Mutations in a minibinder directed against a bacterial amidase

The target was a bacterial amidase with this sequence: MQTIAYNRDAAVAYAKKWAFHRNPRYYNFDKVGGDCTNFVSQCIYAGCHVMNYTKDTGWYYSSPSNRAAGWSGVPYLYQFLISNRGIGPYASEVPQSMAEPGDIIQLGRYNGVWYHSLLITEKTDLDLLIATHTQDASGRPLSDYIRDQTRFLHIEGARQ

The starting design was an 87-residue minibinder: DVDFDDLDDLVKNFKKMSKKEFKKHFLKYFRKQAKKYGGVDPDEIEEDVSKNFDAFYDFIKEFVDAGGKDPAFLESQFDEQIENFAQ

The site on the target included a loop bearing Phe29, Lys31, Val32, Gly33 and Gly34, a partly helical stretch from Pro64 to Tyr76, and a group formed by loop residues Arg109 and Val113 with strand residues Tyr115 and His116. All structures and binding verdicts here came from computation, not experiment. Each variant was made from the best design so far, called the incumbent, and compared with it. The first incumbent was the starting design, which could not be placed reliably on the target.

Tyr37Leu changed a binder loop residue whose original contacts were therefore unknown. It was best regarded as roughly neutral for predicted binding, and was not kept. Leu37 rested against target Val113, a reasonable pairing of aliphatic side chains that apparently added too little to matter.

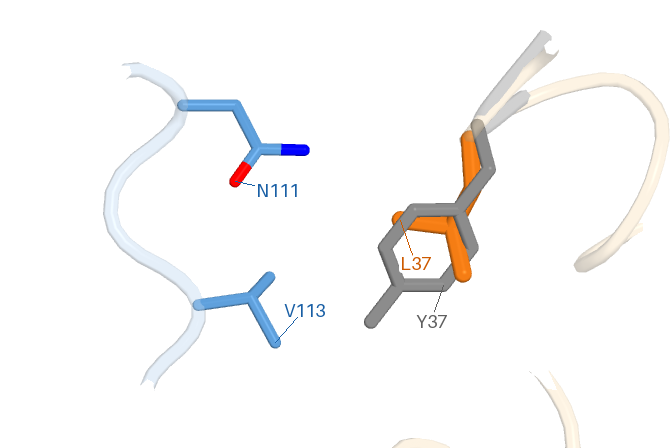
Tyr37Leu near target Asn111 and Val113, with the old binder laid onto the new pose, the old side chain gray, the new one orange and target residues blue. Dashes in these pictures mark polar contacts in a single prediction; some don't hold up in repeat predictions, and the text doesn't count them.

Gln77Lys + Glu83Asp altered two residues of binder helix 4, again with no known earlier contacts. The binder bearing them was predicted to hold the target better than the starting design, and became the incumbent. Lys77 lay against target Phe29 and hydrogen bonded to the backbone of target Gly34 and Ser72, while Asp83 formed a salt bridge with target Arg109 and touched Tyr115. Lysine plausibly suited its place because its hydrocarbon stem can lie on a ring while its amine donates hydrogen bonds to carbonyls, although the gain could not be assigned to either mutation alone.

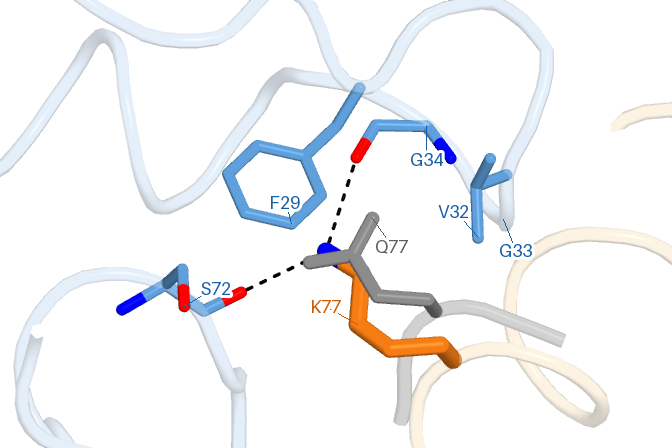
Gln77Lys with target Phe29, Gly34 and Ser72.

Glu80Gln replaced a helix 4 glutamate that sat against target Gly33, Val74 and Tyr115 and hydrogen bonded to the Val74 backbone. The computed verdict was an impaired binder, and no reliable pose was found. Glutamine has nearly the shape of glutamate, so the loss suggested that the charge or hydrogen-bond accepting ability of the carboxylate mattered.

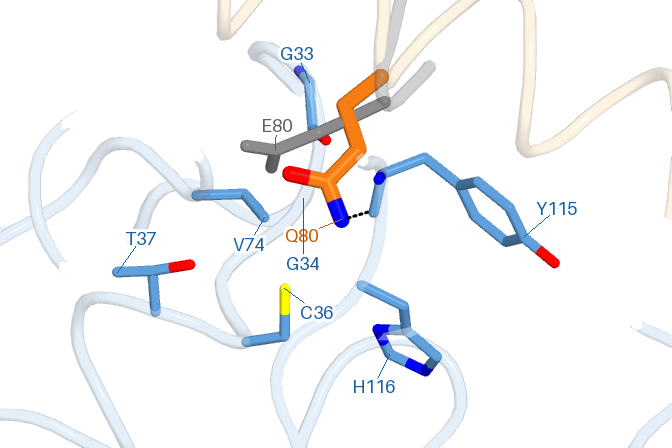
Glu80Gln with target Gly33, Val74 and Tyr115.

Asn84Thr + Gln87Tyr changed the end of the binder, where Asn84 in helix 4 hydrogen bonded to the target's Gly33 backbone and touched its Thr134, and the terminal Gln87 grazed target Tyr115 and Tyr145. With these mutations in place, predicted affinity fell. The binding mode became uncertain. The shorter, branched threonine may have failed to reach Gly33, but the bulky tyrosine could also have been responsible.

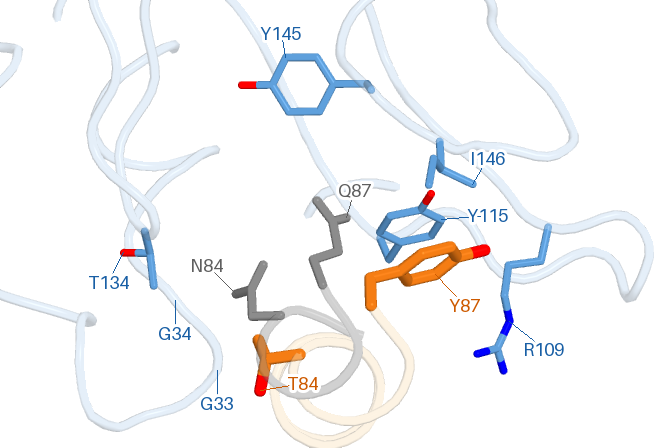
Asn84Thr and Gln87Tyr with target Gly33, Tyr115, Thr134 and Tyr145.

Glu62Thr + Lys77Ile removed two charges. Glu62, in binder helix 3, had touched target Ser65 and formed a salt bridge with target Arg67, while Lys77 had linked target Phe29, Gly34 and Ser72. The pair amounted to a large downgrade in predicted binding, with no dependable pose. Isoleucine has no side-chain hydrogen-bond donor and threonine cannot form a salt bridge, so two polar attachments were probably lost together.

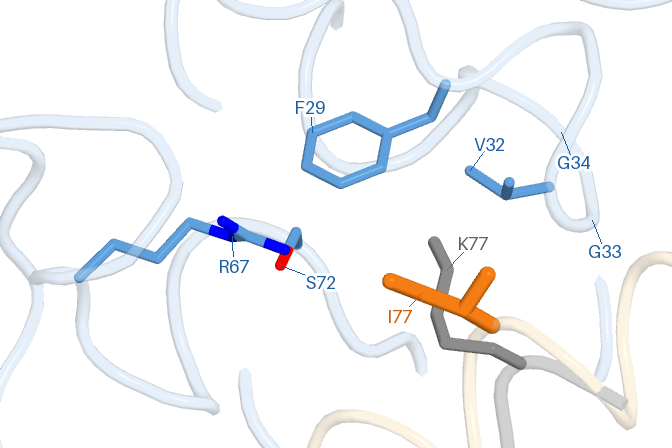
Lys77Ile with target Phe29, Gly34, Arg67 and Ser72.

Phe59His + Ala72Leu changed a helix 3 ring that nestled against target Tyr27, Phe29 and Val32, and a helix 4 alanine that only brushed target Tyr76. This binder was expected to stick far less well than the incumbent, and its position was unresolved. A polar histidine may have matched the hydrophobic patch poorly, though crowding by leucine was not excluded.

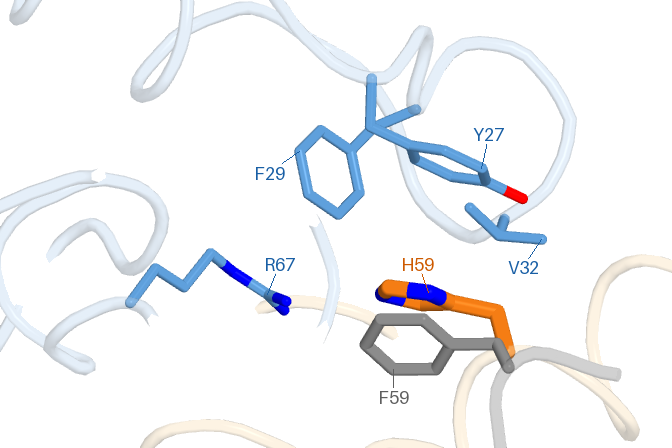
Phe59His with target Tyr27, Phe29 and Val32.

Ser76Tyr enlarged a helix 4 residue that rested on target Pro75. The variant was judged a weaker binder in the prediction. Its contacts could not be established, but the space beside the proline may have been too tight for an aromatic ring.

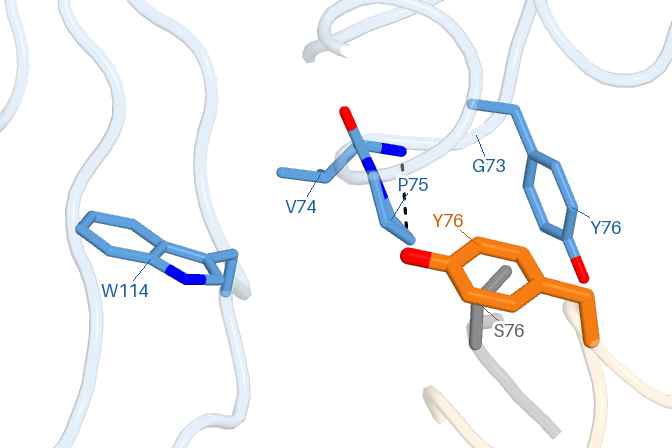
Binder mutation Ser76Tyr with target Val74, Pro75, Tyr76 and Trp114.

Glu62Thr + Gln87Tyr recombined two earlier mutations, replacing the salt-bridge partner of target Arg67 and the terminal residue that skimmed target Tyr115 and Tyr145. When both were introduced, modelled affinity dropped, and no clear pose emerged. Either could have caused the loss. It was milder than with Glu62Thr + Lys77Ile, which hinted that removing the lysine had carried a cost of its own.

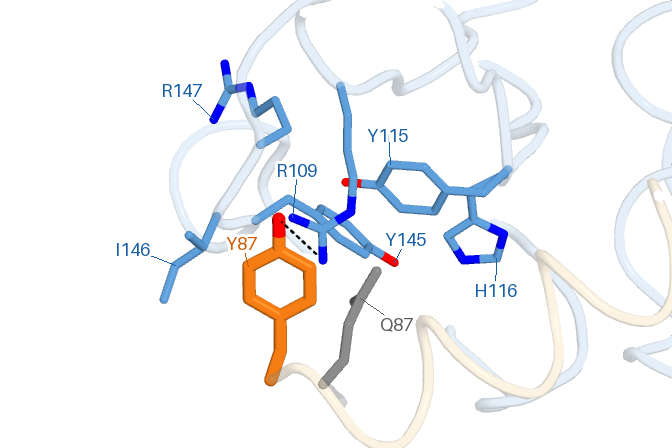
Gln87Tyr with target Tyr115, Tyr145 and Ile146.

Phe59Tyr + Glu80Arg added a hydroxyl to the ring facing target Tyr27, Phe29 and Val32, and reversed the charge beside target Gly33, Val74 and Tyr115. This counted as a severe setback for predicted binding, and the binder could no longer be located with confidence. Given the Glu80Gln result, a long, positive arginine was a likely cause, although the tyrosine's share was unknown.

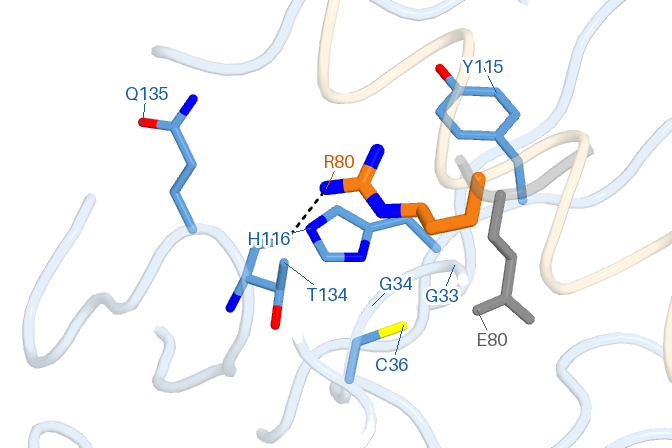
Glu80Arg with target Gly33, Tyr115 and His116.

Asp83Ile exchanged the helix 4 aspartate, which paired with target Arg109 and touched Tyr115, for a branched hydrocarbon. The resulting binder was predicted to grip the target far better, and became the incumbent, with Lys77 retained. Ile83 fitted against target Arg109, Val113 and Tyr115. Elsewhere, binder Asp79 lost contact with target Val113, and binder Asn84 lost its hydrogen bond to target Gly33. The valine, the tyrosine ring and the arginine stem probably formed a nonpolar patch, and covering it seemed to be worth more than a salt bridge that had to compete with water.

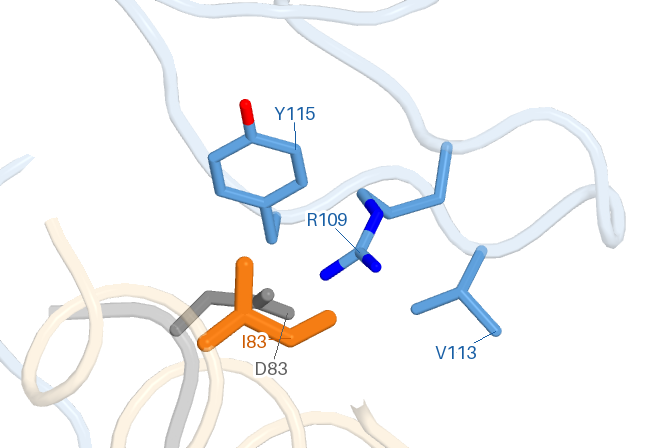
Asp83Ile with target Arg109, Val113 and Tyr115.

Gln87Phe replaced the terminal glutamine, now in slight contact with target Tyr115 and Ile146. The verdict was a poorer predicted binder. Phe87 only skimmed target Tyr115, and binder Asn84 regained its hydrogen bond to the target's Gly33 backbone. These contacts did not explain the loss, though the ring apparently found little surface to cover.

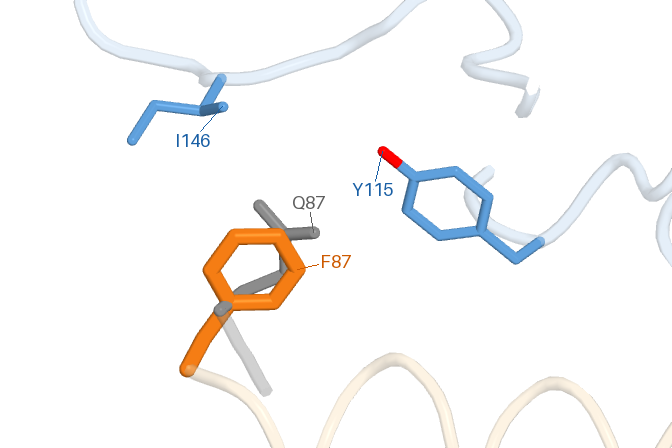
Gln87Phe with target Tyr115 and Ile146.

Ala72Gln + Ile83Ser made two helix 4 residues polar: the alanine at the edge of target Tyr76 and the isoleucine on target Arg109, Val113 and Tyr115. Once they were installed, computed affinity declined. Gln72 remained marginal to the interface, while Ser83 hydrogen bonded to Arg109 and touched Tyr115 but no longer reached Val113. Although not isolated, the serine's behaviour agreed with a preference for nonpolar bulk at position 83.

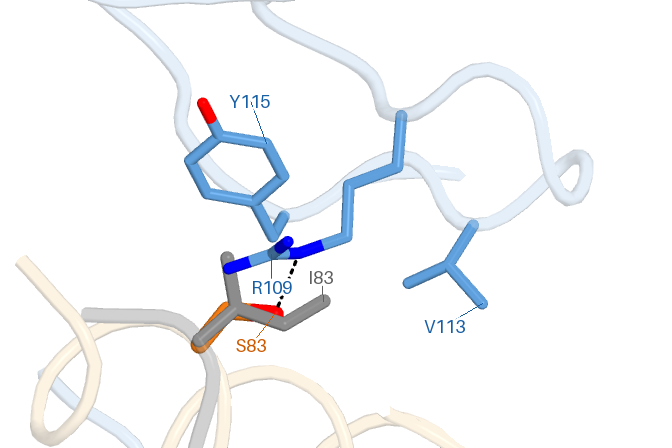
Ile83Ser with target Arg109, Val113 and Tyr115.

Glu80Tyr put an aromatic ring in place of the glutamate that lay against target Gly33 and Tyr115 and bonded to the target's Val74 backbone. It proved a major downgrade to modelled binding and left no trustworthy pose. Tyrosine both removed the carboxylate and added bulk that the site probably could not accommodate.

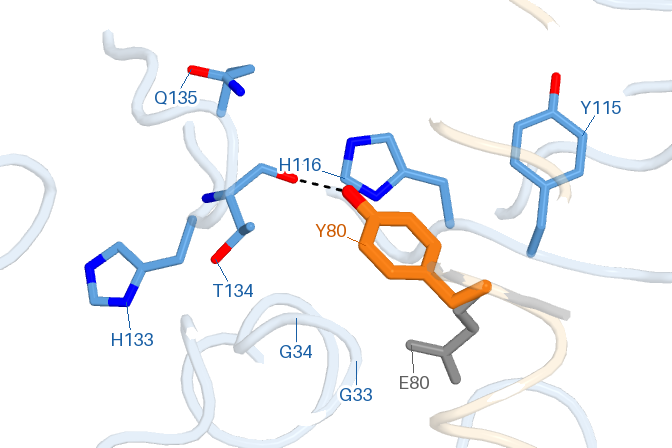
Glu80Tyr with target Gly33, Tyr115 and His116.

Glu80Val placed a short, branched side chain at the same position among target Gly33, Val74 and Tyr115. The binder carrying it was predicted to adhere far worse than the incumbent, again without a settled placement. Valine has neither the reach nor the polar tip of glutamate. With glutamine, tyrosine and valine each unfavorable alone, the position appeared to need both the shape and the charge of the original residue.

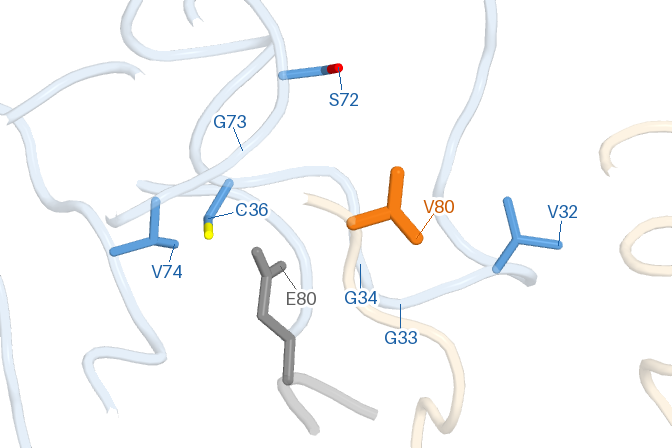
Glu80Val, laid onto the earlier design's pose, with target Gly33, Ser72 and Val74.

Gly38Pro + Phe56His changed a binder loop glycine that lightly touched target Arg109 and a helix 3 phenylalanine that leaned on target Val32. The computed verdict was a greatly improved binder, and both mutations passed into the incumbent. Pro38 had no consistent target contact, and His56 stayed on Val32. Elsewhere, binder Lys77 recovered its packing against target Phe29, and binder Gln81 gained a main-chain hydrogen bond with the backbone of target Gly33. The mutated residues' own contacts did not explain the gain. Proline may have stiffened the loop, or the smaller histidine may have let the binder seat more closely, but their effects were not separated.

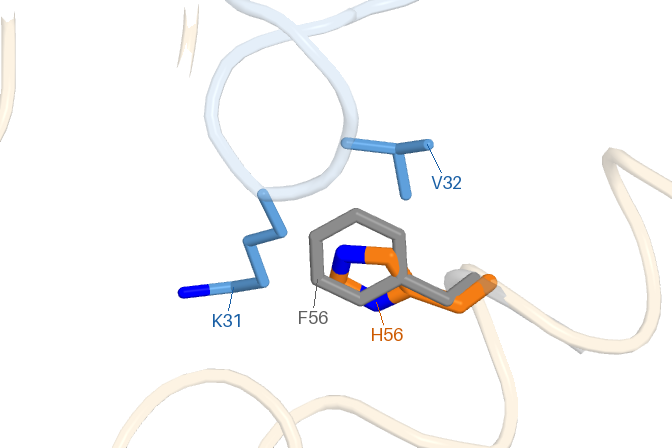
Phe56His with target Lys31 and Val32.

Gly68Lys + Gln81Thr altered a binder loop glycine with no lasting target contact and the helix 4 glutamine that lay on target Gly33, bonding to its backbone through both main chain and side chain. With this pair added, predicted affinity fell sharply, and the pose became indeterminate. Threonine is shorter and less suited to helices, so it may have disrupted the fit at Gly33. Losing the glycine could also have strained the binder's loop.

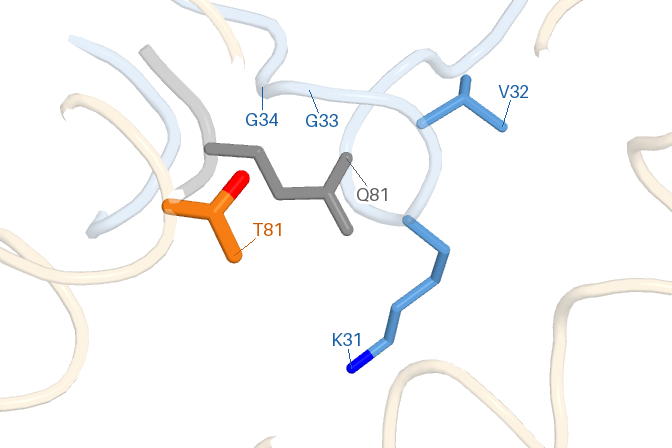
Gln81Thr with target Val32, Gly33 and Gly34.

Asp48Tyr + Phe73Leu changed a helix 3 aspartate with no regular target partner and a helix 4 phenylalanine that rested on target Ala69 and Tyr76, its backbone hydrogen bonding to the latter. The combination was a large step down in expected binding, and the binder shifted on the target. Tyr48 hydrogen bonded to the backbone of target Lys31, while Leu73 met target Ser65, Arg67 and Ala69 and bonded to Arg67 through its own backbone. Binder Ala55, Phe59 and Phe63 picked up contacts with target Lys31, Tyr27 and Ser65, respectively. However, binder Glu80 and Ile83 left target Tyr115, and binder Gln81 lost its main-chain bond to target Gly33. The new helix 3 contacts apparently did not repay the losses along helix 4, whichever mutation drove the movement.

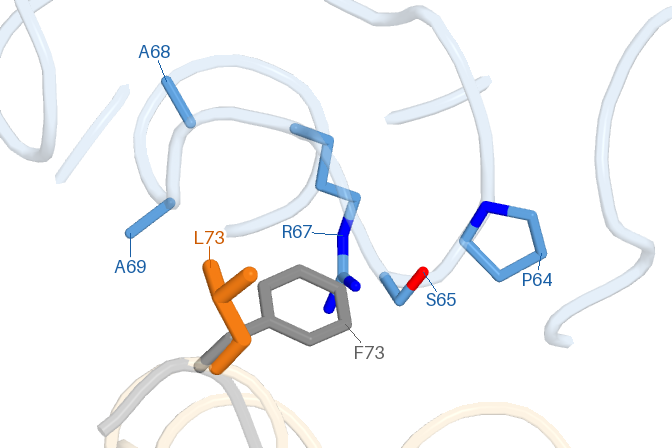
Phe73Leu, with the old binder laid onto the new pose, beside target Ser65, Arg67 and Ala69.

The best design overall carried Gly38Pro + Phe56His + Gln77Lys + Glu83Ile relative to the start. It had a confidently modelled interface and was predicted to bind far better than the starting design.

Its sequence was: DVDFDDLDDLVKNFKKMSKKEFKKHFLKYFRKQAKKYPGVDPDEIEEDVSKNFDAHYDFIKEFVDAGGKDPAFLESKFDEQIINFAQ

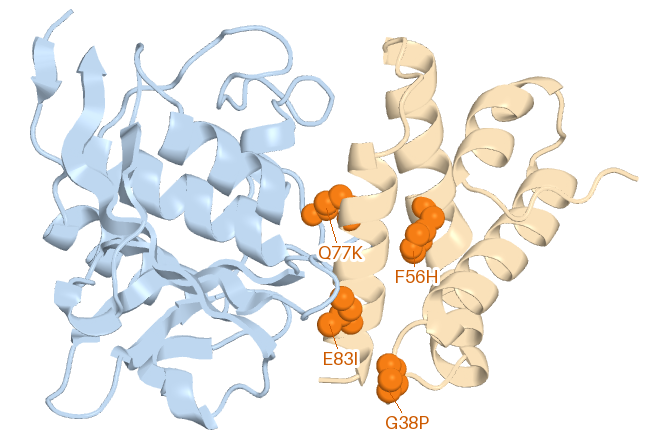
The final complex, with the target pale blue, the binder pale orange and the side chains that differ from the start as orange spheres.

Taken together, the predictions favored a binder whose helix 4 offered polar groups to the target's backbone and nonpolar groups to its side chains. The polar set comprised lysine at 77, reaching target Gly34 and Ser72; glutamate at 80, against target Gly33 and Tyr115; glutamine at 81, bonded to target Gly33; and asparagine at 84, bonded in the final model to the backbone of target Tyr115. The nonpolar set comprised phenylalanine at 73, on target Ala69 and Tyr76, and isoleucine at 83, on target Arg109, Val113 and Tyr115. From binder helix 3, Asn52, His56 and Phe59 covered the target loop from Phe29 to Val32, with His56 favored in company with Pro38.

The evidence was most direct for binder Glu80 and Ile83, where single mutations isolated the effect, while the other preferences rested on paired mutations or on contacts alone. The predictions argued against replacing the carboxylate at 80, placing a small polar residue at 83, adding aromatic bulk at binder positions 76 or 87, and gaining contacts elsewhere at the expense of helix 4's hold on target Gly33 and Tyr115.